# Reading the interface of a minibinder against a Streptomyces protein

The starting design is an 88-residue helical minibinder that sets its second and third helices against a peptidoglycan-binding domain-containing protein from Streptomyces.

Target: TPTPTPPAADPDGPGTLREGATGPEVTELQERLLRIPDVYRDGSTSGRYDPALTAAVARFQLWYGIRGDETGVYGNDTRLALESRTAPVVD

Starting binder: SSFEDEELLKEMVEFIKSLSEEELQDLLRELGEEGPDPELVDALIKFVAILKATGEASVSHFSPEEIRKLRIIYPDFKKIYEERKAEQ

Predicted structure:
Amino acid sequence: TPTPTPPAADPDGPGTLREGATGPEVTELQERLLRIPDVYRDGSTSGRYDPALTAAVARFQLWYGIRGDETGVYGNDTRLALESRTAPVVD
Amino acid sequence: SSFEDEELLKEMVEFIKSLSEEELQDLLRELGEEGPDPELVDALIKFVAILKATGEASVSHFSPEEIRKLRIIYPDFKKIYEERKAEQ
């Protein structure tokens, strides 16, 4: 398998989430998106990055002017913007 | 008709795949800012999201109402692109 050194050709960078990803990082993304008005219709906290979540991320990116990540992909620019607009989940 | 719906979605797939990510984002932003009905723009965003997520988008991915919305918004979306190309 490849070394831990990230390849320069990876446009998404480490920590990027996209269709097919699963786990607590996806659940946190879903929880945060549910707190943004009118972005994640039919939303769930399934922990699975499905086409509905892809649409919600794309909608968030468009509405908030995030341009550094691929449409529908939760990369560093989108993460920064979302985290800045949502406090850590405390309830 | 379902034939006409499949032709629309096939054209949309080919067109959107031909765009750079920057072009796609610029066009969506411009379309959203000058606001047709937000639900029309939302249908297009869903189309793009499904295409990005799965590599394909066909009649089976959308309700008839969503396809109706795409039929309405797609000409406006493409017109913005053509106007930008004409200015180059």

All structures and outcomes here are computed, and none has been checked by experiment.

On the binder's second helix, Glu21 and Gln25 hydrogen-bond to a target loop at Thr71 and Asp69. Binder Asp26 pairs with target Arg67, which also lies near binder Arg29, and binder Leu28 meets target Leu62.

On the third helix, Ile45 rests against target Ala58, Arg59 and Leu62, and Ala49 against target Thr54 and Ala55. Binder Asp42 forms salt bridges with target Arg41 and Arg59, as binder Lys52 does with target Glu70.

Each variant carries substitutions in the binder and is compared with the template, the best design so far.

## E21H + Q25Y + A49E

What happens when two loop-facing residues become rings and Ala49 becomes acidic?

Result: The predicted effect is strongly negative. No reliable binding arrangement emerges. Lost hydrogen bonds to target Thr71 and Asp69, or crowding at binder position 49, could be responsible.

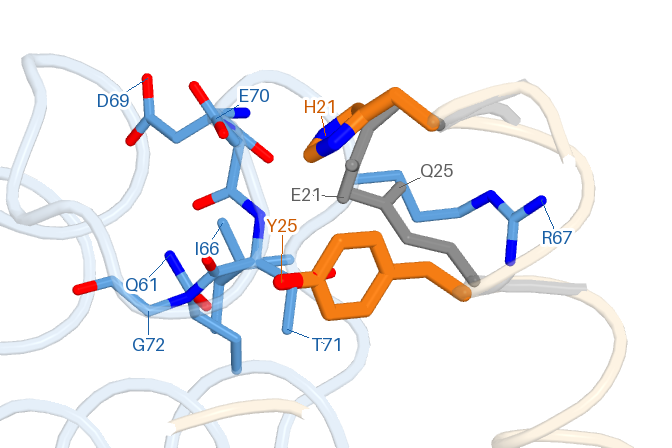
Q25Y and E21H are overlaid on the template's pose near target Asp69, Glu70 and Thr71, with old side chains gray, new ones orange and target residues blue. Here and below, any dashes link polar atoms that lie close in one sampled model; the text follows the consensus of the predictions, so the two can differ.

## E22R + R29Y + P36V

How does moving an arginine, adding a tyrosine and replacing a loop proline turn out?

Result: The predicted effect is positive, and this variant becomes the template. Binder Tyr29 grazes target Leu62 and Arg67, plausibly relieving repulsion between the two arginines. Binder positions 22 and 36 make no lasting contact, while binder Glu39 gains a salt bridge to target Arg41.

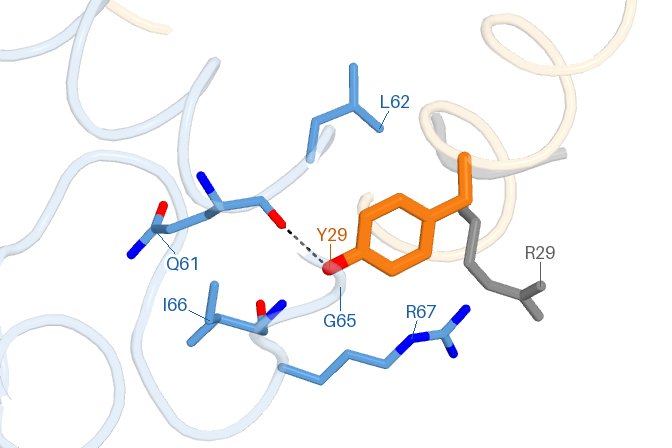
R29Y is shown beside target Leu62, Gly65 and Arg67.

## L24N + D26E

What follows from a polar residue at 24 and a longer acid at 26?

Result: A large negative effect is predicted, with no dependable pose. Binder Leu24 only brushes target Thr71, but may support its own helix. Glutamate keeps the charge that pairs binder Asp26 with target Arg67, so the contacts offer no clear explanation.

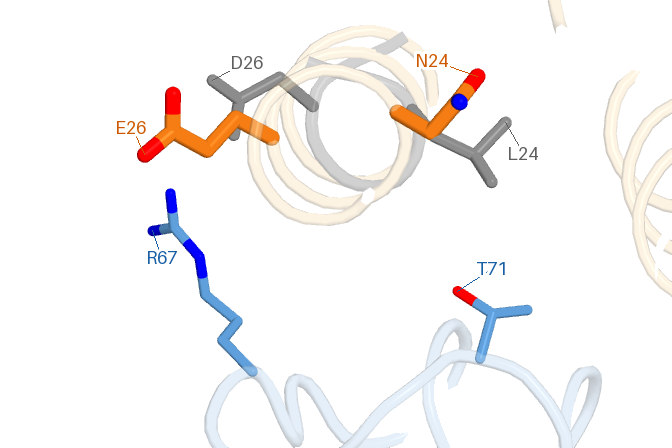
D26E and L24N are shown with target Arg67 and Thr71.

## E21R + D42L

What if two acids become arginine and leucine?

Result: The predicted effect is sharply negative. The binder sits differently, with Arg21 grazing target Trp63 and Leu42 against target Thr54. The original acids, bonded to target Thr71 and Arg59 respectively, may help fix its orientation.

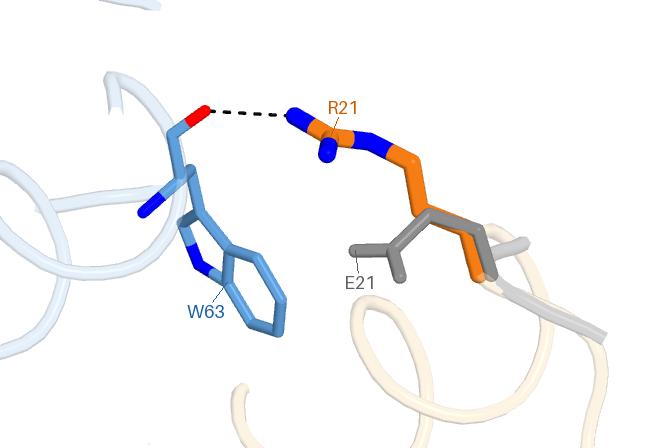
E21R is shown near target Trp63, with the template laid onto the variant's pose.

## L28K + A49D

How does the interface take charges at two nonpolar positions?

Result: The prediction shows a large negative effect, and the binder cannot be placed reliably. Its Leu28 lightly touches target Leu62, and its Ala49 lies against target Thr54 and Ala55. Shedding water from a charged group at either spot is probably costly.

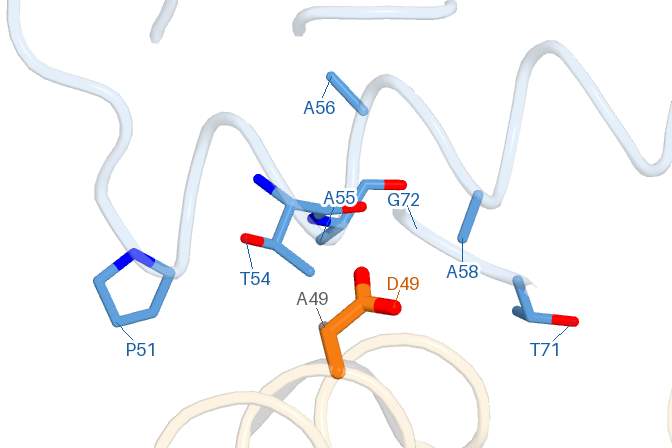
A49D is overlaid on the template's pose near target Pro51, Thr54 and Ala55.

## Q25I + A49G

What comes of isoleucine at 25 and glycine at 49?

Result: Strongly negative is the predicted effect, and the docking is uncertain. Isoleucine cannot reproduce binder Gln25's hydrogen bond to the target Asp69 backbone. Glycine removes the methyl group facing target Thr54 and Ala55 and tends to loosen helices.

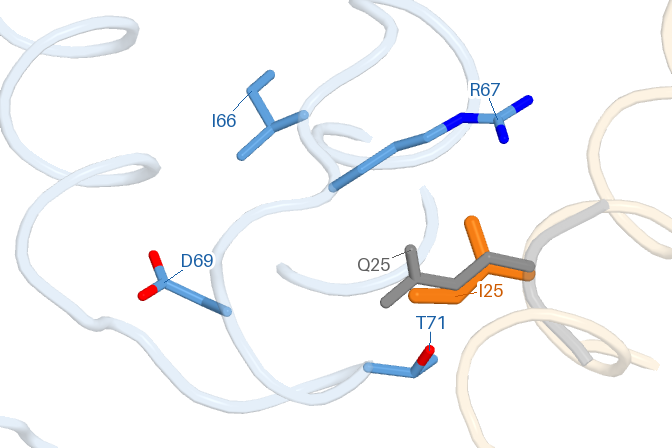
Q25I is overlaid on the template's pose near target Arg67, Asp69 and Thr71.

## Y29H + K52H

How does histidine fare at these two positions?

Result: The pair has a large negative predicted effect and yields no trustworthy pose. Histidine offers target Leu62 less nonpolar surface than binder Tyr29, and may not reach target Thr71 as binder Lys52 does.

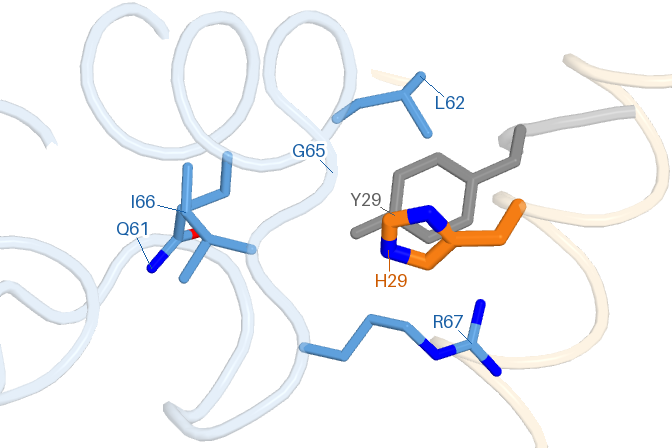
Y29H is shown with target Leu62, Gly65 and Arg67.

## E39K + D42S + P64E

What happens when the third helix trades away two acids and the fourth gains one?

Result: The predicted effect is negative. Binder Lys39 loses the salt bridge to target Arg41, and binder Ser42 makes a hydrogen bond to target Arg59 in place of a salt bridge. Binder position 64 stays out of contact. These target arginines appear to favor acidic partners.

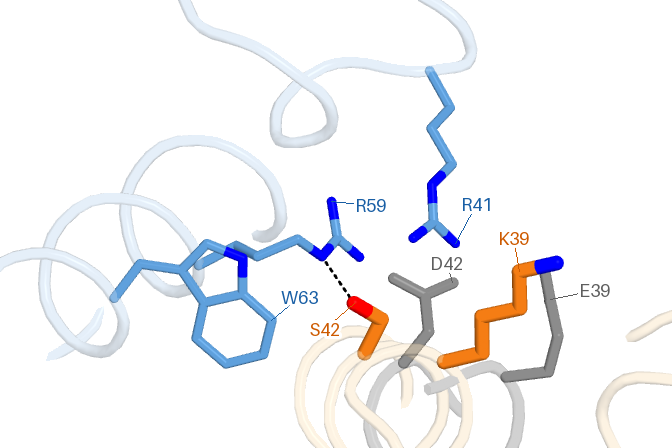
D42S and E39K are shown with target Arg41, Arg59 and Trp63.

## E21R + L28M + Y29N

What does this trio on the second helix do?

Result: Its predicted effect is heavily negative, and no convincing pose forms. Arginine might seem a better neighbor for target Glu70, but binder Glu21's hydrogen bonds to target Thr71 may matter more. The changes at 28 and 29, both facing target Leu62, could also contribute.

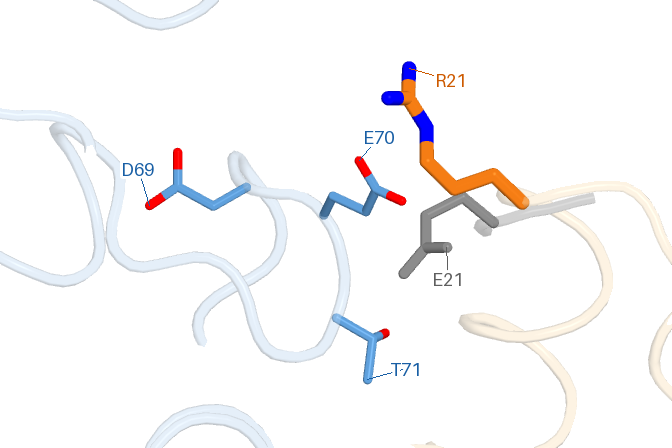
E21R is shown with target Asp69, Glu70 and Thr71.

## Y29F + G32K

What if tyrosine loses its hydroxyl and a glycine becomes lysine?

Result: The predicted effect is strongly positive, making this the template. Binder Phe29 settles against target Leu62, Gly65 and Arg67. Where glycine had no regular contact, binder Lys32 lies along target Leu62 and Trp63 and hydrogen-bonds to the Leu62 backbone. Binder Pro38 also meets target Trp63. Fuller coverage of this nonpolar patch likely explains the gain, though neither substitution is tested alone.

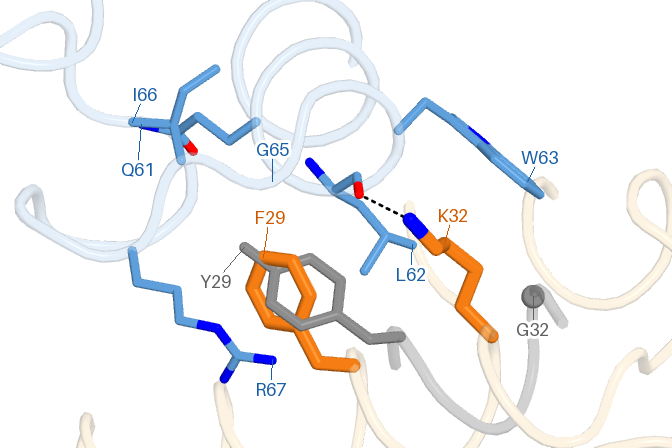
Y29F and G32K are shown with target Leu62, Trp63, Gly65 and Arg67.

## K46E + K52R

How does the binder respond when one lysine turns acidic and another becomes arginine?

Result: On balance, the predicted effect is negative. Binder Glu46 gains a salt bridge to target Arg59, but binder Arg52 loses lysine's contacts with target Glu70 and Thr71. Keeping the charge at 52 seems insufficient without the right shape.

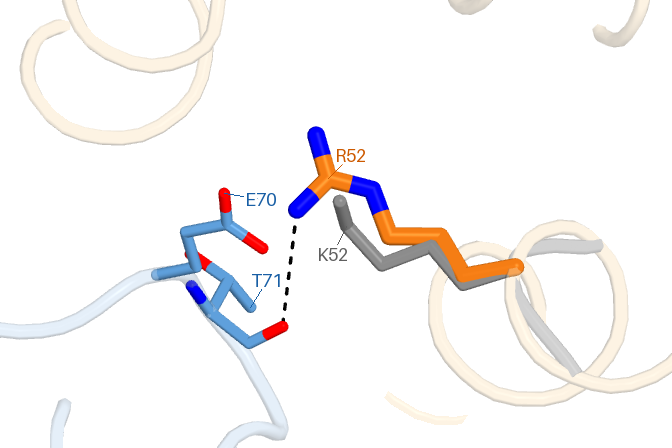
K52R is shown with target Glu70 and Thr71.

## P38L + A49Y

What do larger side chains at 38 and 49 bring?

Result: They bring a large negative predicted effect, with no settled pose. Tyrosine may be too bulky where binder Ala49 meets target Thr54 and Ala55, and leucine may not copy binder Pro38's fit against target Trp63.

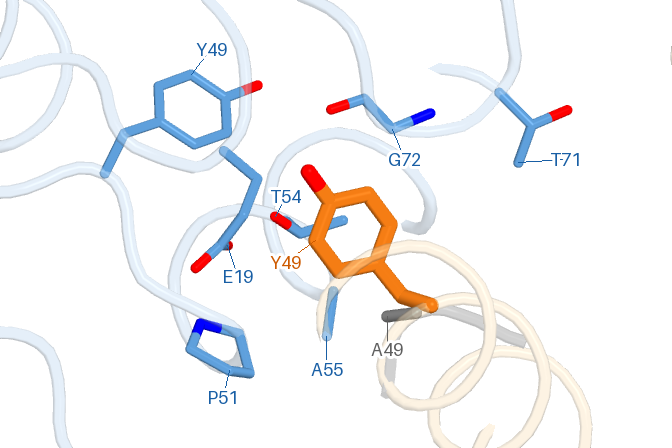
A49Y is overlaid on the template's pose near target Pro51, Thr54 and Ala55.

## I45A + A49L

What if bulk moves one turn along the third helix?

Result: The predicted effect is severely negative, and the complex is poorly defined. Alanine at binder position 45 probably leaves a gap over target Ala58, Arg59 and Leu62, while leucine at 49 may hold the helices apart.

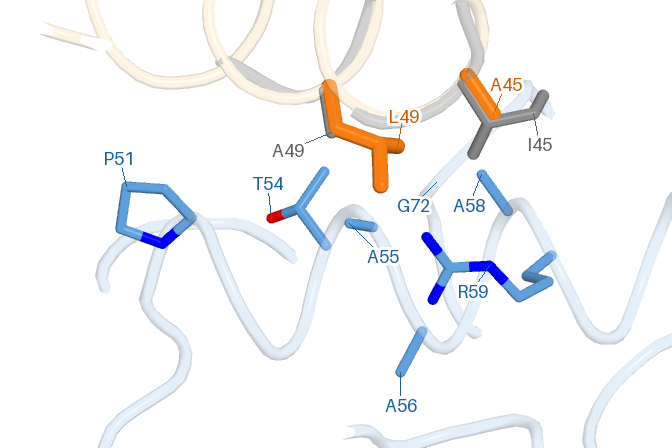
I45A and A49L are overlaid on the template's pose near target Thr54, Ala55, Ala58 and Arg59.

## I45L + K46L

How do two neighboring leucines perform?

Result: A positive effect is predicted, and the variant takes over as template. Binder Leu45 keeps target Ala58 and Arg59 but leaves Leu62, and binder Leu46 brushes target Pro51 and Ala55. Target Pro51 now meets binder Ala49 instead of binder Ala53. Binder Lys32 loses its hydrogen bond, and binder Lys52 its contact with target Thr71. This mixed exchange does not clearly explain the gain, though leucine generally suits helices.

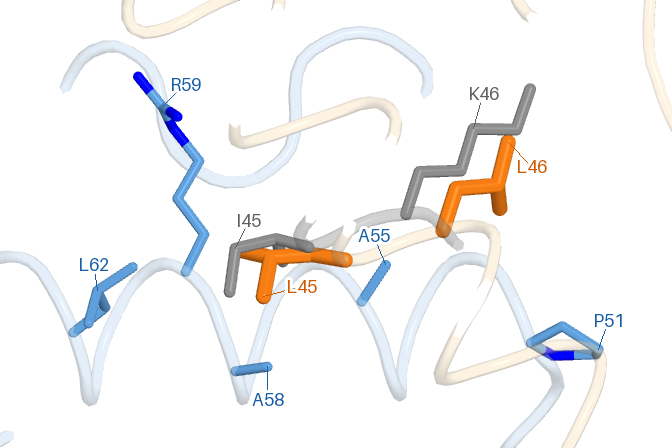
I45L and K46L are shown with target Pro51, Ala55, Ala58 and Arg59.

## F29I + K32M + E39P

What results from three nonpolar replacements?

Result: The predicted effect is strongly negative, although much contact survives. Binder Met32 still meets target Leu62 and Trp63, but binder Ile29 misses target Gly65, and binder Pro39 loses a faint contact with target Arg41. Binder Gln25 loses a hydrogen bond to the backbone of target Arg67, which binder Arg22 now approaches. These shifts only partly explain so large a drop.

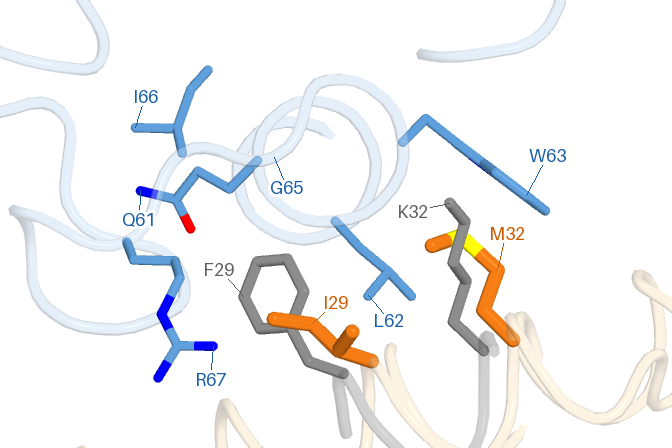
F29I and K32M are shown with target Leu62, Trp63, Gly65 and Arg67.

## D26H + K32Y

How do rings at 26 and 32 compare with the charged originals?

Result: Their predicted effect is large and negative. Binder His26 loses a light contact with target Arg67, and binder Tyr32 holds neither target Leu62 nor Trp63. Binder Pro38 also leaves that tryptophan, suggesting that this edge of the interface comes loose.

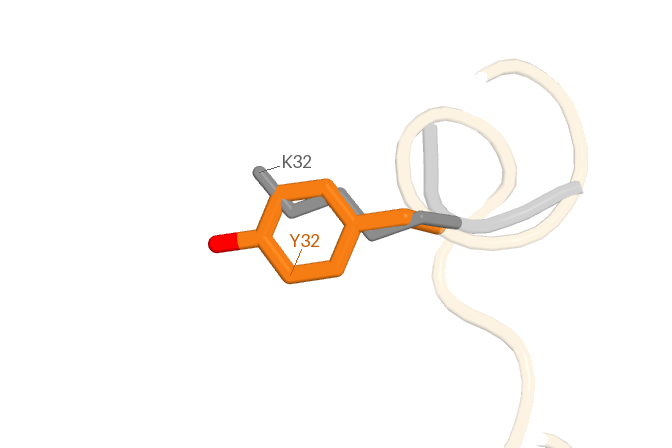
K32Y is shown with the template laid onto the variant's pose and no target residue near enough to draw.

## P38Y + K52S

What happens when position 38 grows and position 52 shrinks?

Result: Here the predicted effect is negative. Binder Tyr38 contacts target Arg41 and Trp63 but lacks the backbone hydrogen bond that Pro38 makes to target Arg59 in this template. Binder Ser52 cannot form the salt bridge to target Glu70, and binder Gln25 releases target Arg67. Binder Lys32 regains its hydrogen bond, apparently without making up the difference.

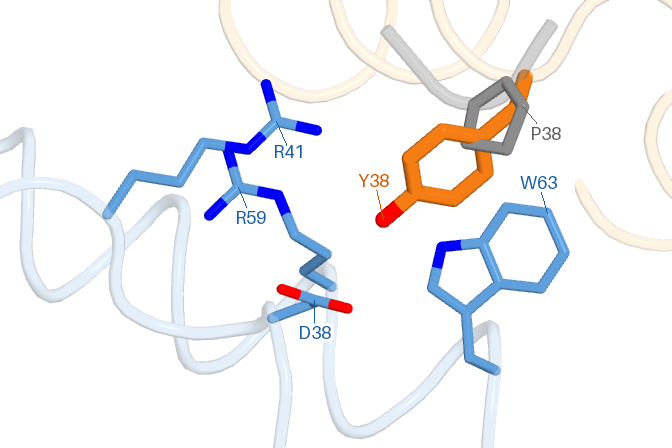
P38Y is shown with target Arg41, Arg59 and Trp63.

## L28Q + K32E

What does an amide at 28 do alongside a charge reversal at 32?

Result: A strongly negative effect is predicted, with no credible placement. Both binder positions face target Leu62, and both replacements offer it less hydrocarbon. Glutamate may also cover target Trp63 less well than lysine's long chain.

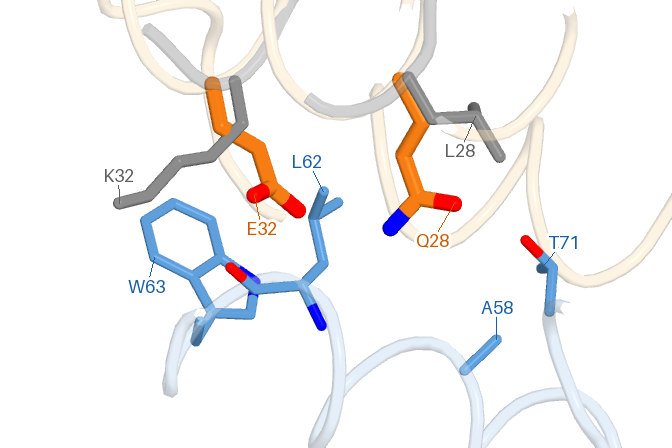
K32E and L28Q are overlaid on the template's pose near target Leu62, Trp63 and Thr71.

## E23S + P38K + E87A

What if two acids are neutralized and Pro38 becomes lysine?

Result: The predicted effect is negative by a wide margin. The binder adopts another pose, and its Lys38 loses proline's contacts with target Arg59 and Trp63. Binder positions 23 and 87 have no regular contact before or after, making position 38 the likeliest cause.

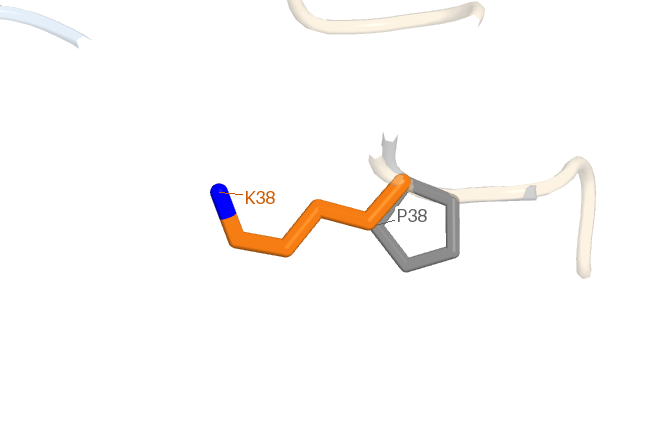
P38K is shown with the template laid onto the variant's pose and no target residue close enough to draw.

## What this target wants from a binder

The best design is the I45L + K46L variant, which also carries E22R, R29F, G32K and P36V. Its interface is confidently modelled, and the predicted effect relative to the start is strongly positive.

Final binder: SSFEDEELLKEMVEFIKSLSERELQDLLFELKEEGVDPELVDALLLFVAILKATGEASVSHFSPEEIRKLRIIYPDFKKIYEERKAEQ

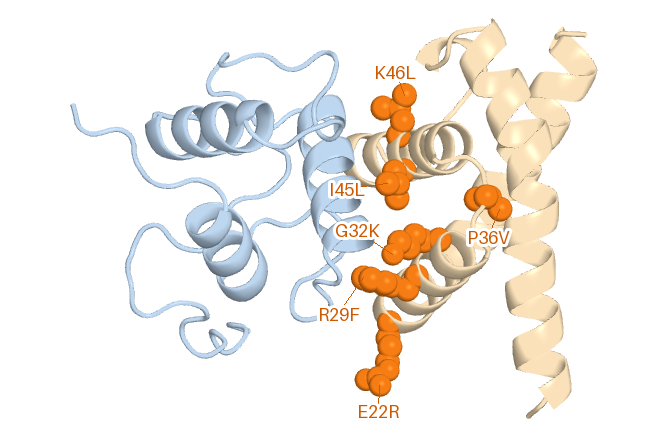
The final complex is shown with the target pale blue, the binder pale orange and side chains that differ from the start as orange spheres.

Because substitutions always come in groups, the preferences at single positions are inferences. The predictions favor covering target Leu62 and Trp63 with a phenyl ring at binder position 29, a long lysine at 32 and a compact proline at 38. Against the target helix bearing Thr54, Ala55 and Ala58, they favor leucines at binder positions 45 and 46 and alanine at 49. Every variant with a larger, smaller or charged residue at 49 fares far worse.

At the target loop from Arg67 to Thr71, the predictions favor hydrogen-bonding side chains, binder Glu21 and Gln25, with binder Lys52 pairing with target Glu70. They disfavor replacing those residues, putting polar side chains at binder position 28, and stripping the acids that lie near target Arg41 and Arg59.